# Substitutions in a nanobody against a Gemella DUF302 protein

The target is a DUF302 domain-containing protein from Gemella.

Target sequence: MEKYLINDEFVNVKSRIEEYLEKNNIHQFLNINQGEYAKNVDLELEDIQYVIFGNPKVGTLLMQDDLYLSFNLPLKLLLIKREDKTEVLYEKPTSWLKEDHSDRIKEILPKMDNLYLDIIKHLEA

Starting nanobody, numbered sequentially along the chain: EVQLVESGGGLVQPGGSLRLSCAASGVTGRILFMGWFRQAPGKGREFVATHPSFNGLDRTNYADSVKGRFTISRDNAGNSVYLQMNSLRAEDTAVYYCLFDLDKDGDYFLGDTYWGQGTQVTVSS

Here is the predicted structure of the unmutated complex.
């Protein structure tokens, strides 16, 4: 699990991620706001949100080669509010690699690792 | 036409070091990332390391099997990538391929990937 502390407010970090994804033609499938769900049942929780994203064509090609990557895909970032800062967490896609994976999986998962690193760099600028 | 040429391979004893170089020519457009893969006899290509399109050494990505022993870097002109290999082991024996991934129409995952012809690294006592 990779973890970064971003010196920016939760709402700003969320918005900057969404803008980055749109600019790079990366589809945003879903946002899951755990803090809002807690409020809906009258419980307290820090702001915690998944940003769930990917490219449907790329994801489908990977899952055709290994259906069990459907447990790991689509890609996601977890955002956690930390006072005036934001933690950003993800699992490195190359940690899913197996010896018997296709050349296509072995080529694409490192590209997905780099997308996360590019997003983090964008947030830290 | 993009061409990648690897060099720096050879025969080395366990615990030794090698520095691989990859020079690109004919690069037109934006490089998304550069990297190194390896292929041992009878196995598929294995991810080794990637360097993203930005200048940030703490954002480089490594396979777990080489982390702490290998270092990827690039030159300031941006058309060469290097792999410093230290504390080499017999299991590092493989043909090492460099790759450049170029932006194609803003599609982060489906850009054009170019491979070199490979350079042999043999670690033997």
């Amino acid at each position: 699990m990779e973890k970064y502390l971003i010196n920016d407010e939760f709402v700003n970090v969320k918005s900057r991620i969404e803008e980055y994804l749109e600019k790079n033609n990366i589809h945003q499938f879903l946002n899951i706001n755990q803090g809002e769900y807690a409020k809906n049942v009258d419980l307290e929780l820090e702001d915690i949100q998944y940003v769930i994203f990917g490219n449907p064509k790329v994801g489908t090609l990977l899952m055709q080669d290994d259906l069990y990557l459907s447990f790991n895909l689509p890609l996601k970032l977890l955002l956690i509010k930390r006072e005036d800062k934001t933690e950003v967490l993800y699992e490195k896609p190359t940690s899913w690699l197996k010896e018997d994976h296709s050349d296509r999986i072995k080529e694409i998962l490192p590209k997905m690792d780099n997308l996360y690193l590019d997003i983090i760099k964008h947030l830290e600028a | 036409e993009v061409q990648l040429v690897e060099s720096g391979g050879g025969l080395v004893q366990p615990g030794g070091s090698l520095r691989l170089s990859c020079a690109a020519s004919g690069v037109t457009g934006r490089i998304l990332f550069m990297g190194w893969f390896r292929q041992a006899p009878g196995k598929g290509r294995e991810f080794v390391a990637t360097h993203p399109s930005f200048n940030g050494l703490d954002r480089t990505n490594y396979a777990d099997s080489v982390k702490g022993r290998f270092t990827i870097s690039r030159d300031n002109a941006g058309n060469s990538v290097y792999l410093q290999m230290n504390s080499l082991r017999a299991e590092d024996t493989a043909v090492y391929y460099c790759l450049f991934d170029l932006d194609k129409d803003g599609d982060y995952f489906l850009g054009d990937t170019y491979w070199g012809q490979g350079t042999q690294v043999t670690v033997s006592s």

Every structure and binding outcome here is computed, and none has been measured.

## Step 1: P52N

Binder P52 lies in CDR2, and its contacts are unknown because the starting design has no reliable pose. With P52N, the binder likely ranks above the starting design in affinity. N52 rests against target N114, and removing proline's backbone constraint may help the loop settle. This variant becomes the parent, the best design so far, on which the next step builds.

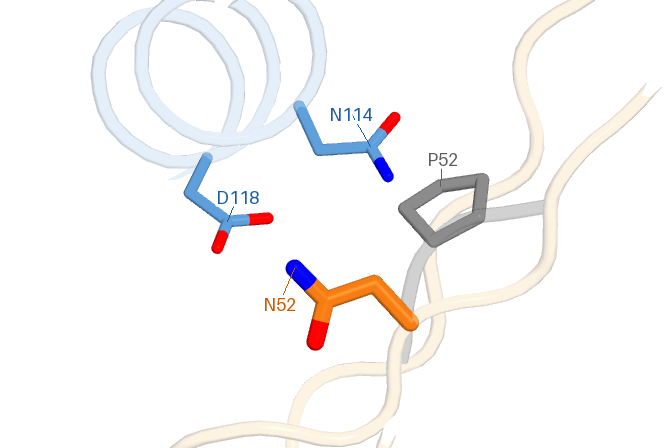
P52N near target N114 and D118, with the old side chain gray, the new one orange and target residues blue. Throughout, dashed lines are the polar contacts of just the one model drawn; the text counts only contacts that most of the models share.

## Step 2: L32Y, F54L and L57K

Binder L32 in CDR1 and F54 and L57 in CDR2 all lack consistent target contacts. Together, the three substitutions are predicted to boost binding, and all are kept.

Y32 still has no steady partner, L54 meets target L115 and D118, and K57 grazes D118. Binder N55 also gains a hydrogen bond to D118, while binder Y108 loses one. A better seated CDR2 may explain the gain, but no single substitution can take the credit.

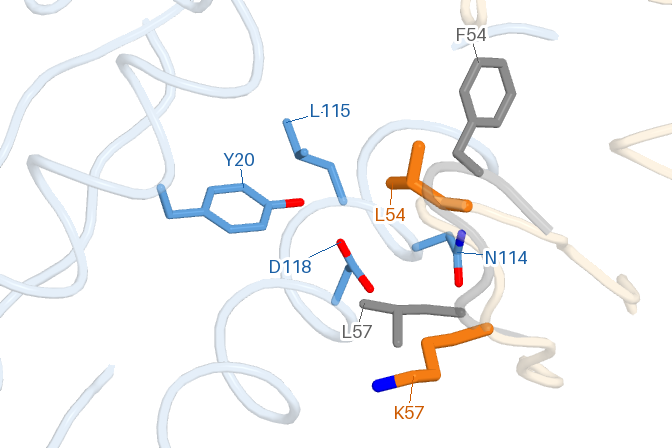
F54L and L57K near target Y20, N114, L115 and D118.

## Step 3: N55L

Binder N55 in CDR2 hydrogen-bonds to target Y20, N24 and D118. When N55L is introduced, predicted binding is weakened. Leucine is similar in size but cannot make those bonds and only brushes N24, suggesting that this spot needs a polar group. The parent keeps N55.

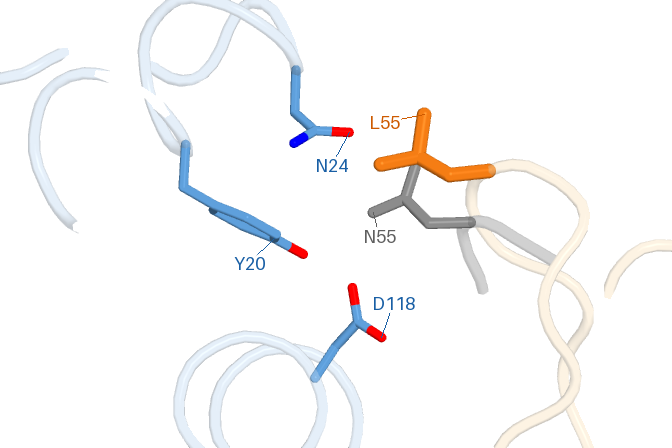
N55L near target Y20, N24 and D118.

## Step 4: R59N

Binder R59 in CDR2 lies against target L117, D118 and K121, forming a salt bridge with D118. The predicted verdict on R59N is much better, and it joins the parent.

N59 hydrogen-bonds to D118 and K121, and through its backbone to target N114, while binder K57 takes up the salt bridge to D118. A compact, neutral amide probably suits this mix of charges better than a long, positive side chain beside K121.

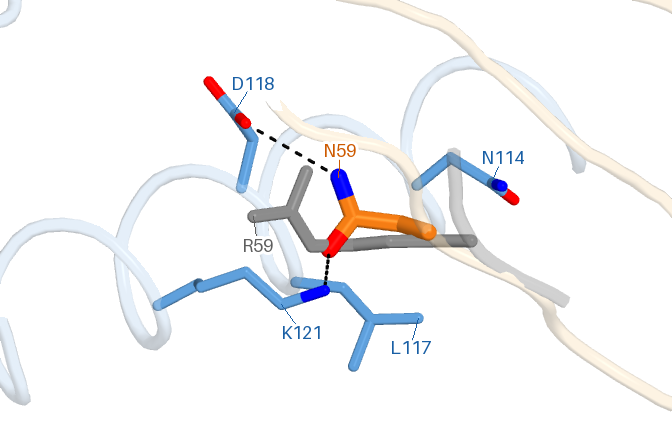
R59N near target N114, L117, D118 and K121.

## Step 5: N59W

The next substitution replaces that same amide, which bonds to target D118 and K121. With N59W, the binder likely ranks far below the parent in affinity. Tryptophan touches N114, L117, D118 and K121 but loses the hydrogen bonds, and binder D58 loses its backbone bond to K121. Bulk seems a poor replacement for well-placed polar contacts, so N59 stays.

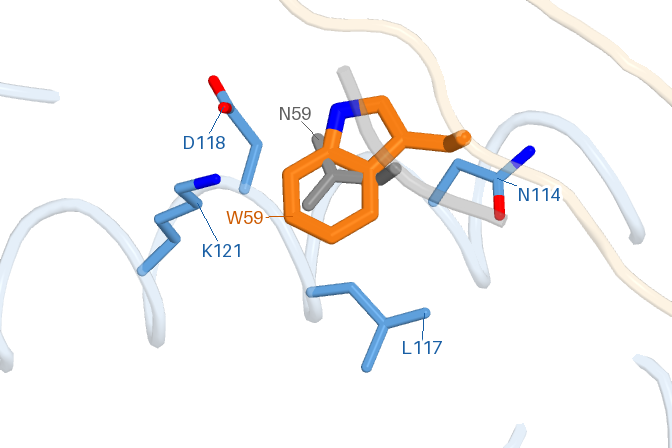
N59W near target N114, L117, D118 and K121.

## Step 6: F33M

Binder F33 in CDR1 contacts target P110, K111 and N114. The modelled effect of F33M is to boost binding, and it is carried forward.

Methionine keeps P110 and K111 but leaves N114, which now hydrogen-bonds to the side chain of binder N59. Framework F37 and K43 also reach target K106 and E99. A slimmer, flexible side chain may let the surrounding surfaces fit more closely.

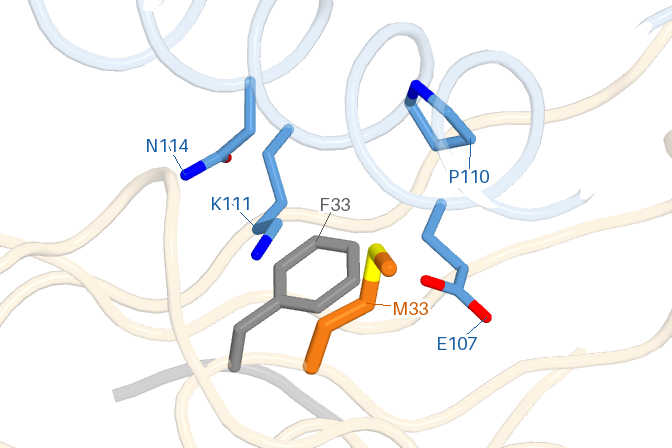
F33M near target E107, P110, K111 and N114.

## Step 7: L110G

Binder L110 in CDR3 nestles against target K57, V58 and L61. When L110G is introduced, predicted binding is greatly weakened. Glycine holds no steady contact, the pose shifts, and binder N55 loses its bond to target Y20. The leucine probably anchors the loop on this largely hydrophobic patch, and it is retained.

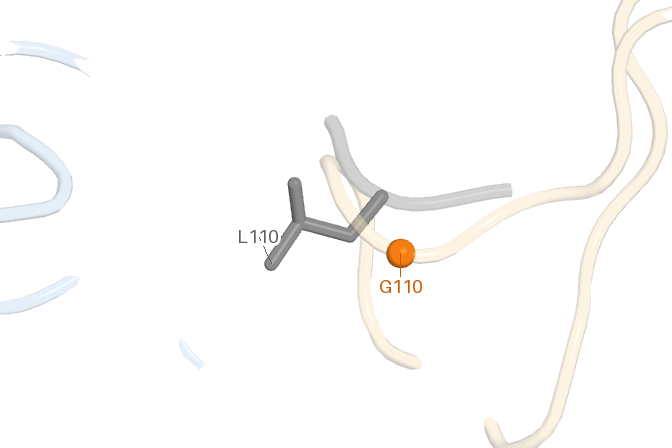
L110G, with the old binder laid onto the new pose and no target residue close enough to draw.

## Step 8: F109W

Binder F109 in CDR3 sits against target V58, K111, M112 and L115, with a backbone hydrogen bond to K111. In a word, the prediction for F109W is neutral. Tryptophan preserves these contacts, although binder L110 loses touch with V58. The site appears to accept a larger ring without rewarding it, and the parent keeps F109.

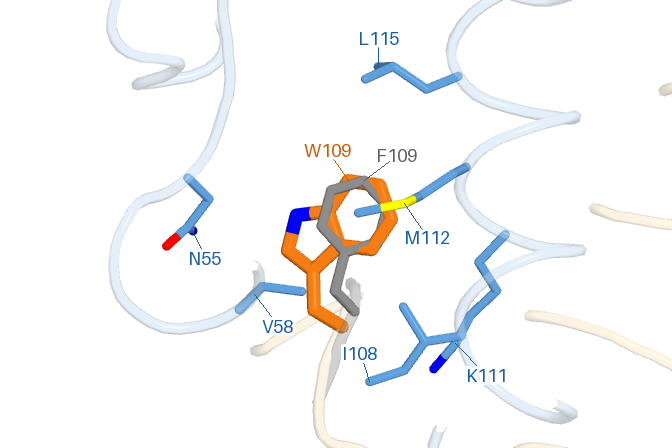
F109W near target V58, K111, M112 and L115.

## Step 9: N52S

Binder N52 in CDR2 leans on target N114. With N52S, the binder likely ranks alongside the parent in affinity. Serine makes the same contact, so the gain in step 1 may owe more to replacing proline with a small polar residue than to the amide itself. N52 remains.

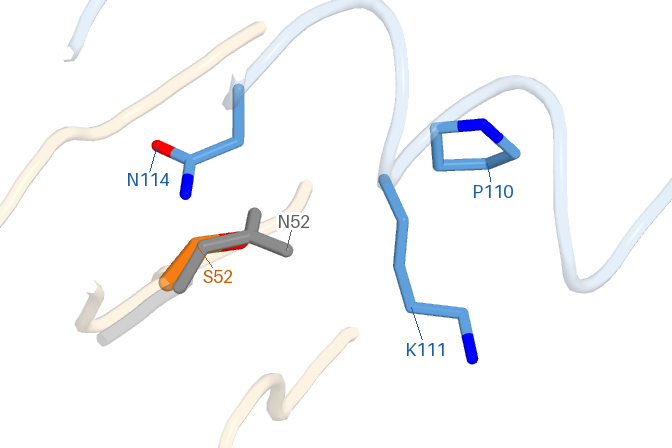
N52S near target P110, K111 and N114.

## Step 10: L54F, K57L and Y108F

In the binder's CDR2, L54 touches target D118, while K57 forms a salt bridge with D118 and contacts K121. Binder Y108 in CDR3 lies along target K111 and hydrogen-bonds to it and to N114. These substitutions together are expected to reduce binding sharply, and none is kept.

F54 adds contact with target L115, but L57 loses the salt bridge. F108 stays against K111, yet without a hydroxyl it forfeits the bonds to N114 and the K111 backbone. Lost polar contacts are a plausible cause, though the three effects cannot be separated.

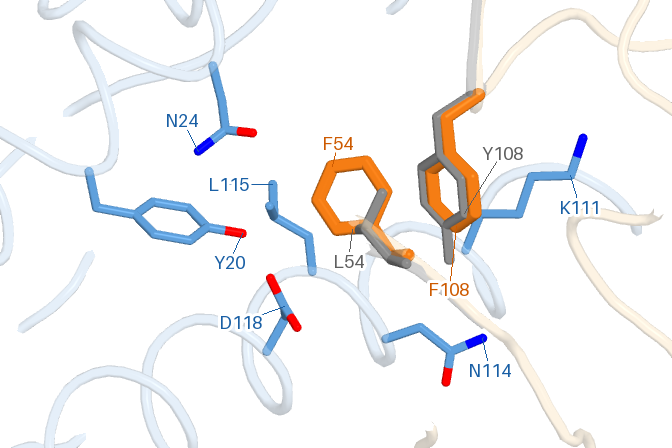
L54F and Y108F near target Y20, N24, K111, N114, L115 and D118.

## Step 11: Y108R

Here binder Y108, the partner of target K111 and N114, changes alone. When Y108R is introduced, modelled binding is greatly weakened. Arginine turns to hydrogen-bond with target Y20 and N24, while binder N55 loses its bond to Y20 and binder K57 its salt bridge. It seems both to abandon the tyrosine's site and to disturb CDR2. The parent is unchanged.

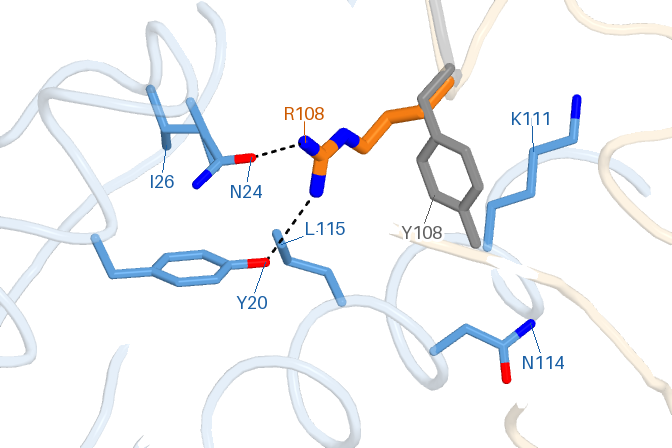
Y108R near target Y20, N24, K111 and N114.

## Step 12: F109L

Binder F109 covers target V58, K111, M112 and L115. The predicted verdict on F109L is neutral. Leucine gives up L115 but keeps the rest, including the backbone bond to K111. Taken with step 8, this suggests that a sizeable hydrophobic side chain is enough, aromatic or not. F109 stays.

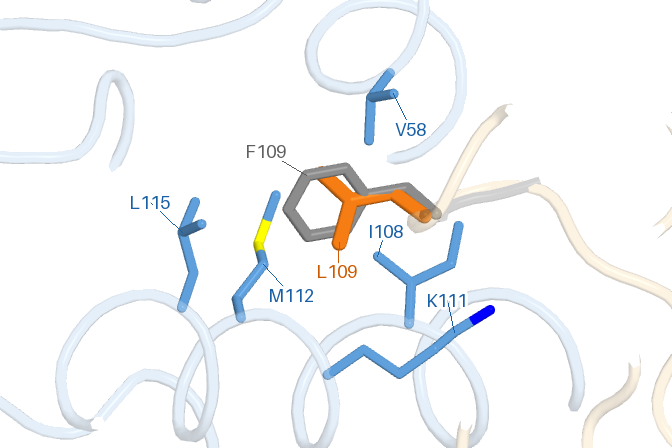
F109L near target V58, K111, M112 and L115.

## Step 13: Y108W

Binder Y108 holds target K111 and N114 through its ring and hydrogen bonds. With Y108W, the binder likely ranks below the parent in affinity. Tryptophan settles against target N24 and L115 instead, and binder N59 also loses its bond to N114. Aromatic character alone appears insufficient, and the substitution is dropped.

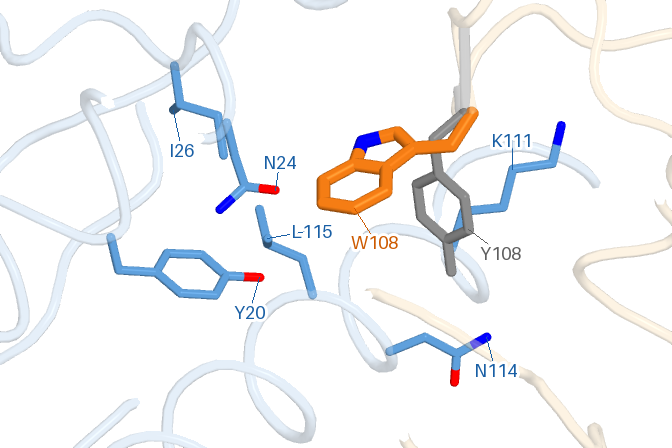
Y108W near target N24, K111, N114 and L115.

## Step 14: D58M

Binder D58 in CDR2 hydrogen-bonds to target K121 through its backbone. D58M is predicted to reduce binding sharply, so D58 is retained. Methionine has no lasting target contact. Losing a backbone bond does not itself explain why the side chain matters, but aspartate may shape the loop or complement the positive charge of K121.

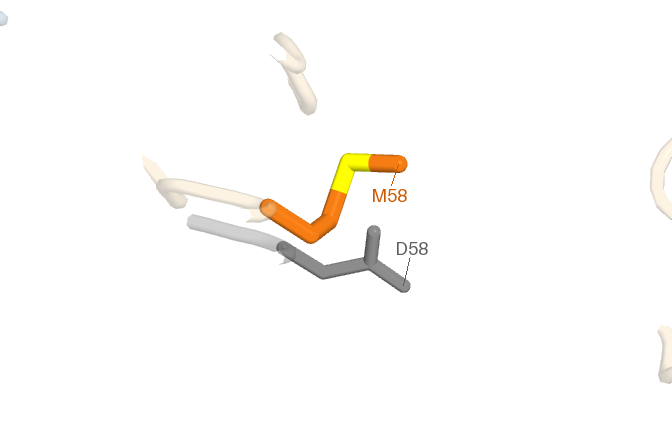
D58M, with the old binder laid onto the new pose and no target residue near enough to show.

## Step 15: Y108L

This substitution puts an aliphatic side chain in place of binder Y108, which bonds to target K111 and N114. When Y108L is introduced, predicted binding is weakened. Leucine only skims target N24, I26 and K111, and the hydrogen bonds disappear. As with arginine and tryptophan, the likely problem is losing a ring and hydroxyl that fit K111 and N114 together. Y108 stays.

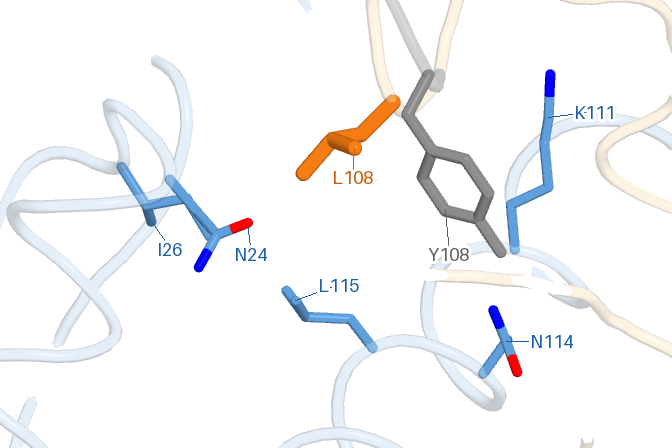
Y108L near target N24, I26, K111 and N114.

## What the predictions favor

The best design is the parent from step 6, carrying L32Y, F33M, P52N, F54L, L57K and R59N. It has a confidently modelled interface and is predicted to bind far better than the start.

Final sequence: EVQLVESGGGLVQPGGSLRLSCAASGVTGRIYMMGWFRQAPGKGREFVATHNSLNGKDNTNYADSVKGRFTISRDNAGNSVYLQMNSLRAEDTAVYYCLFDLDKDGDYFLGDTYWGQGTQVTVSS

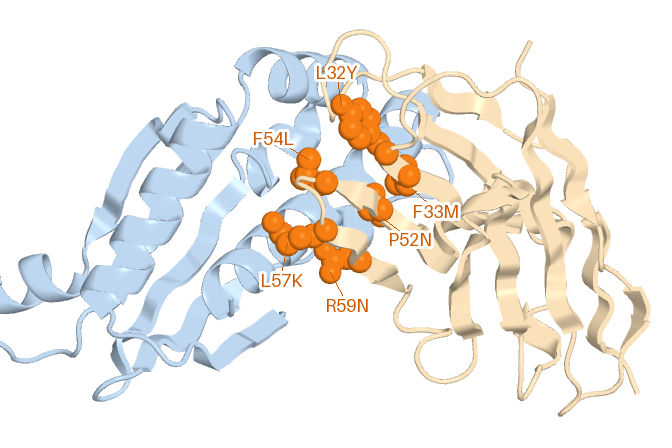
The final complex, with the target pale blue, the binder pale orange and side chains that differ from the start as orange spheres.

The predictions favor a polar CDR2 facing the target's helical N114, D118 and K121. That means asparagine at binder 55, which also reaches target Y20 and N24, a compact amide at 59, aspartate at 58, and asparagine or serine at 52. Binder K57 supplies a salt bridge to D118, though its contribution is never isolated.

In CDR3, they favor tyrosine at 108 for target K111 and N114, a sizeable hydrophobic residue at 109 for target V58 and M112, and leucine at 110 for target V58 and L61. In CDR1, methionine at 33 is preferred over phenylalanine beside target P110 and K111. Framework residues, including binder F47, N61 and W115, extend the modelled interface but are untested.

The changes to avoid are hydrophobic replacements at binder 55, 58 and 59, glycine at 110, and giving up the tyrosine at 108.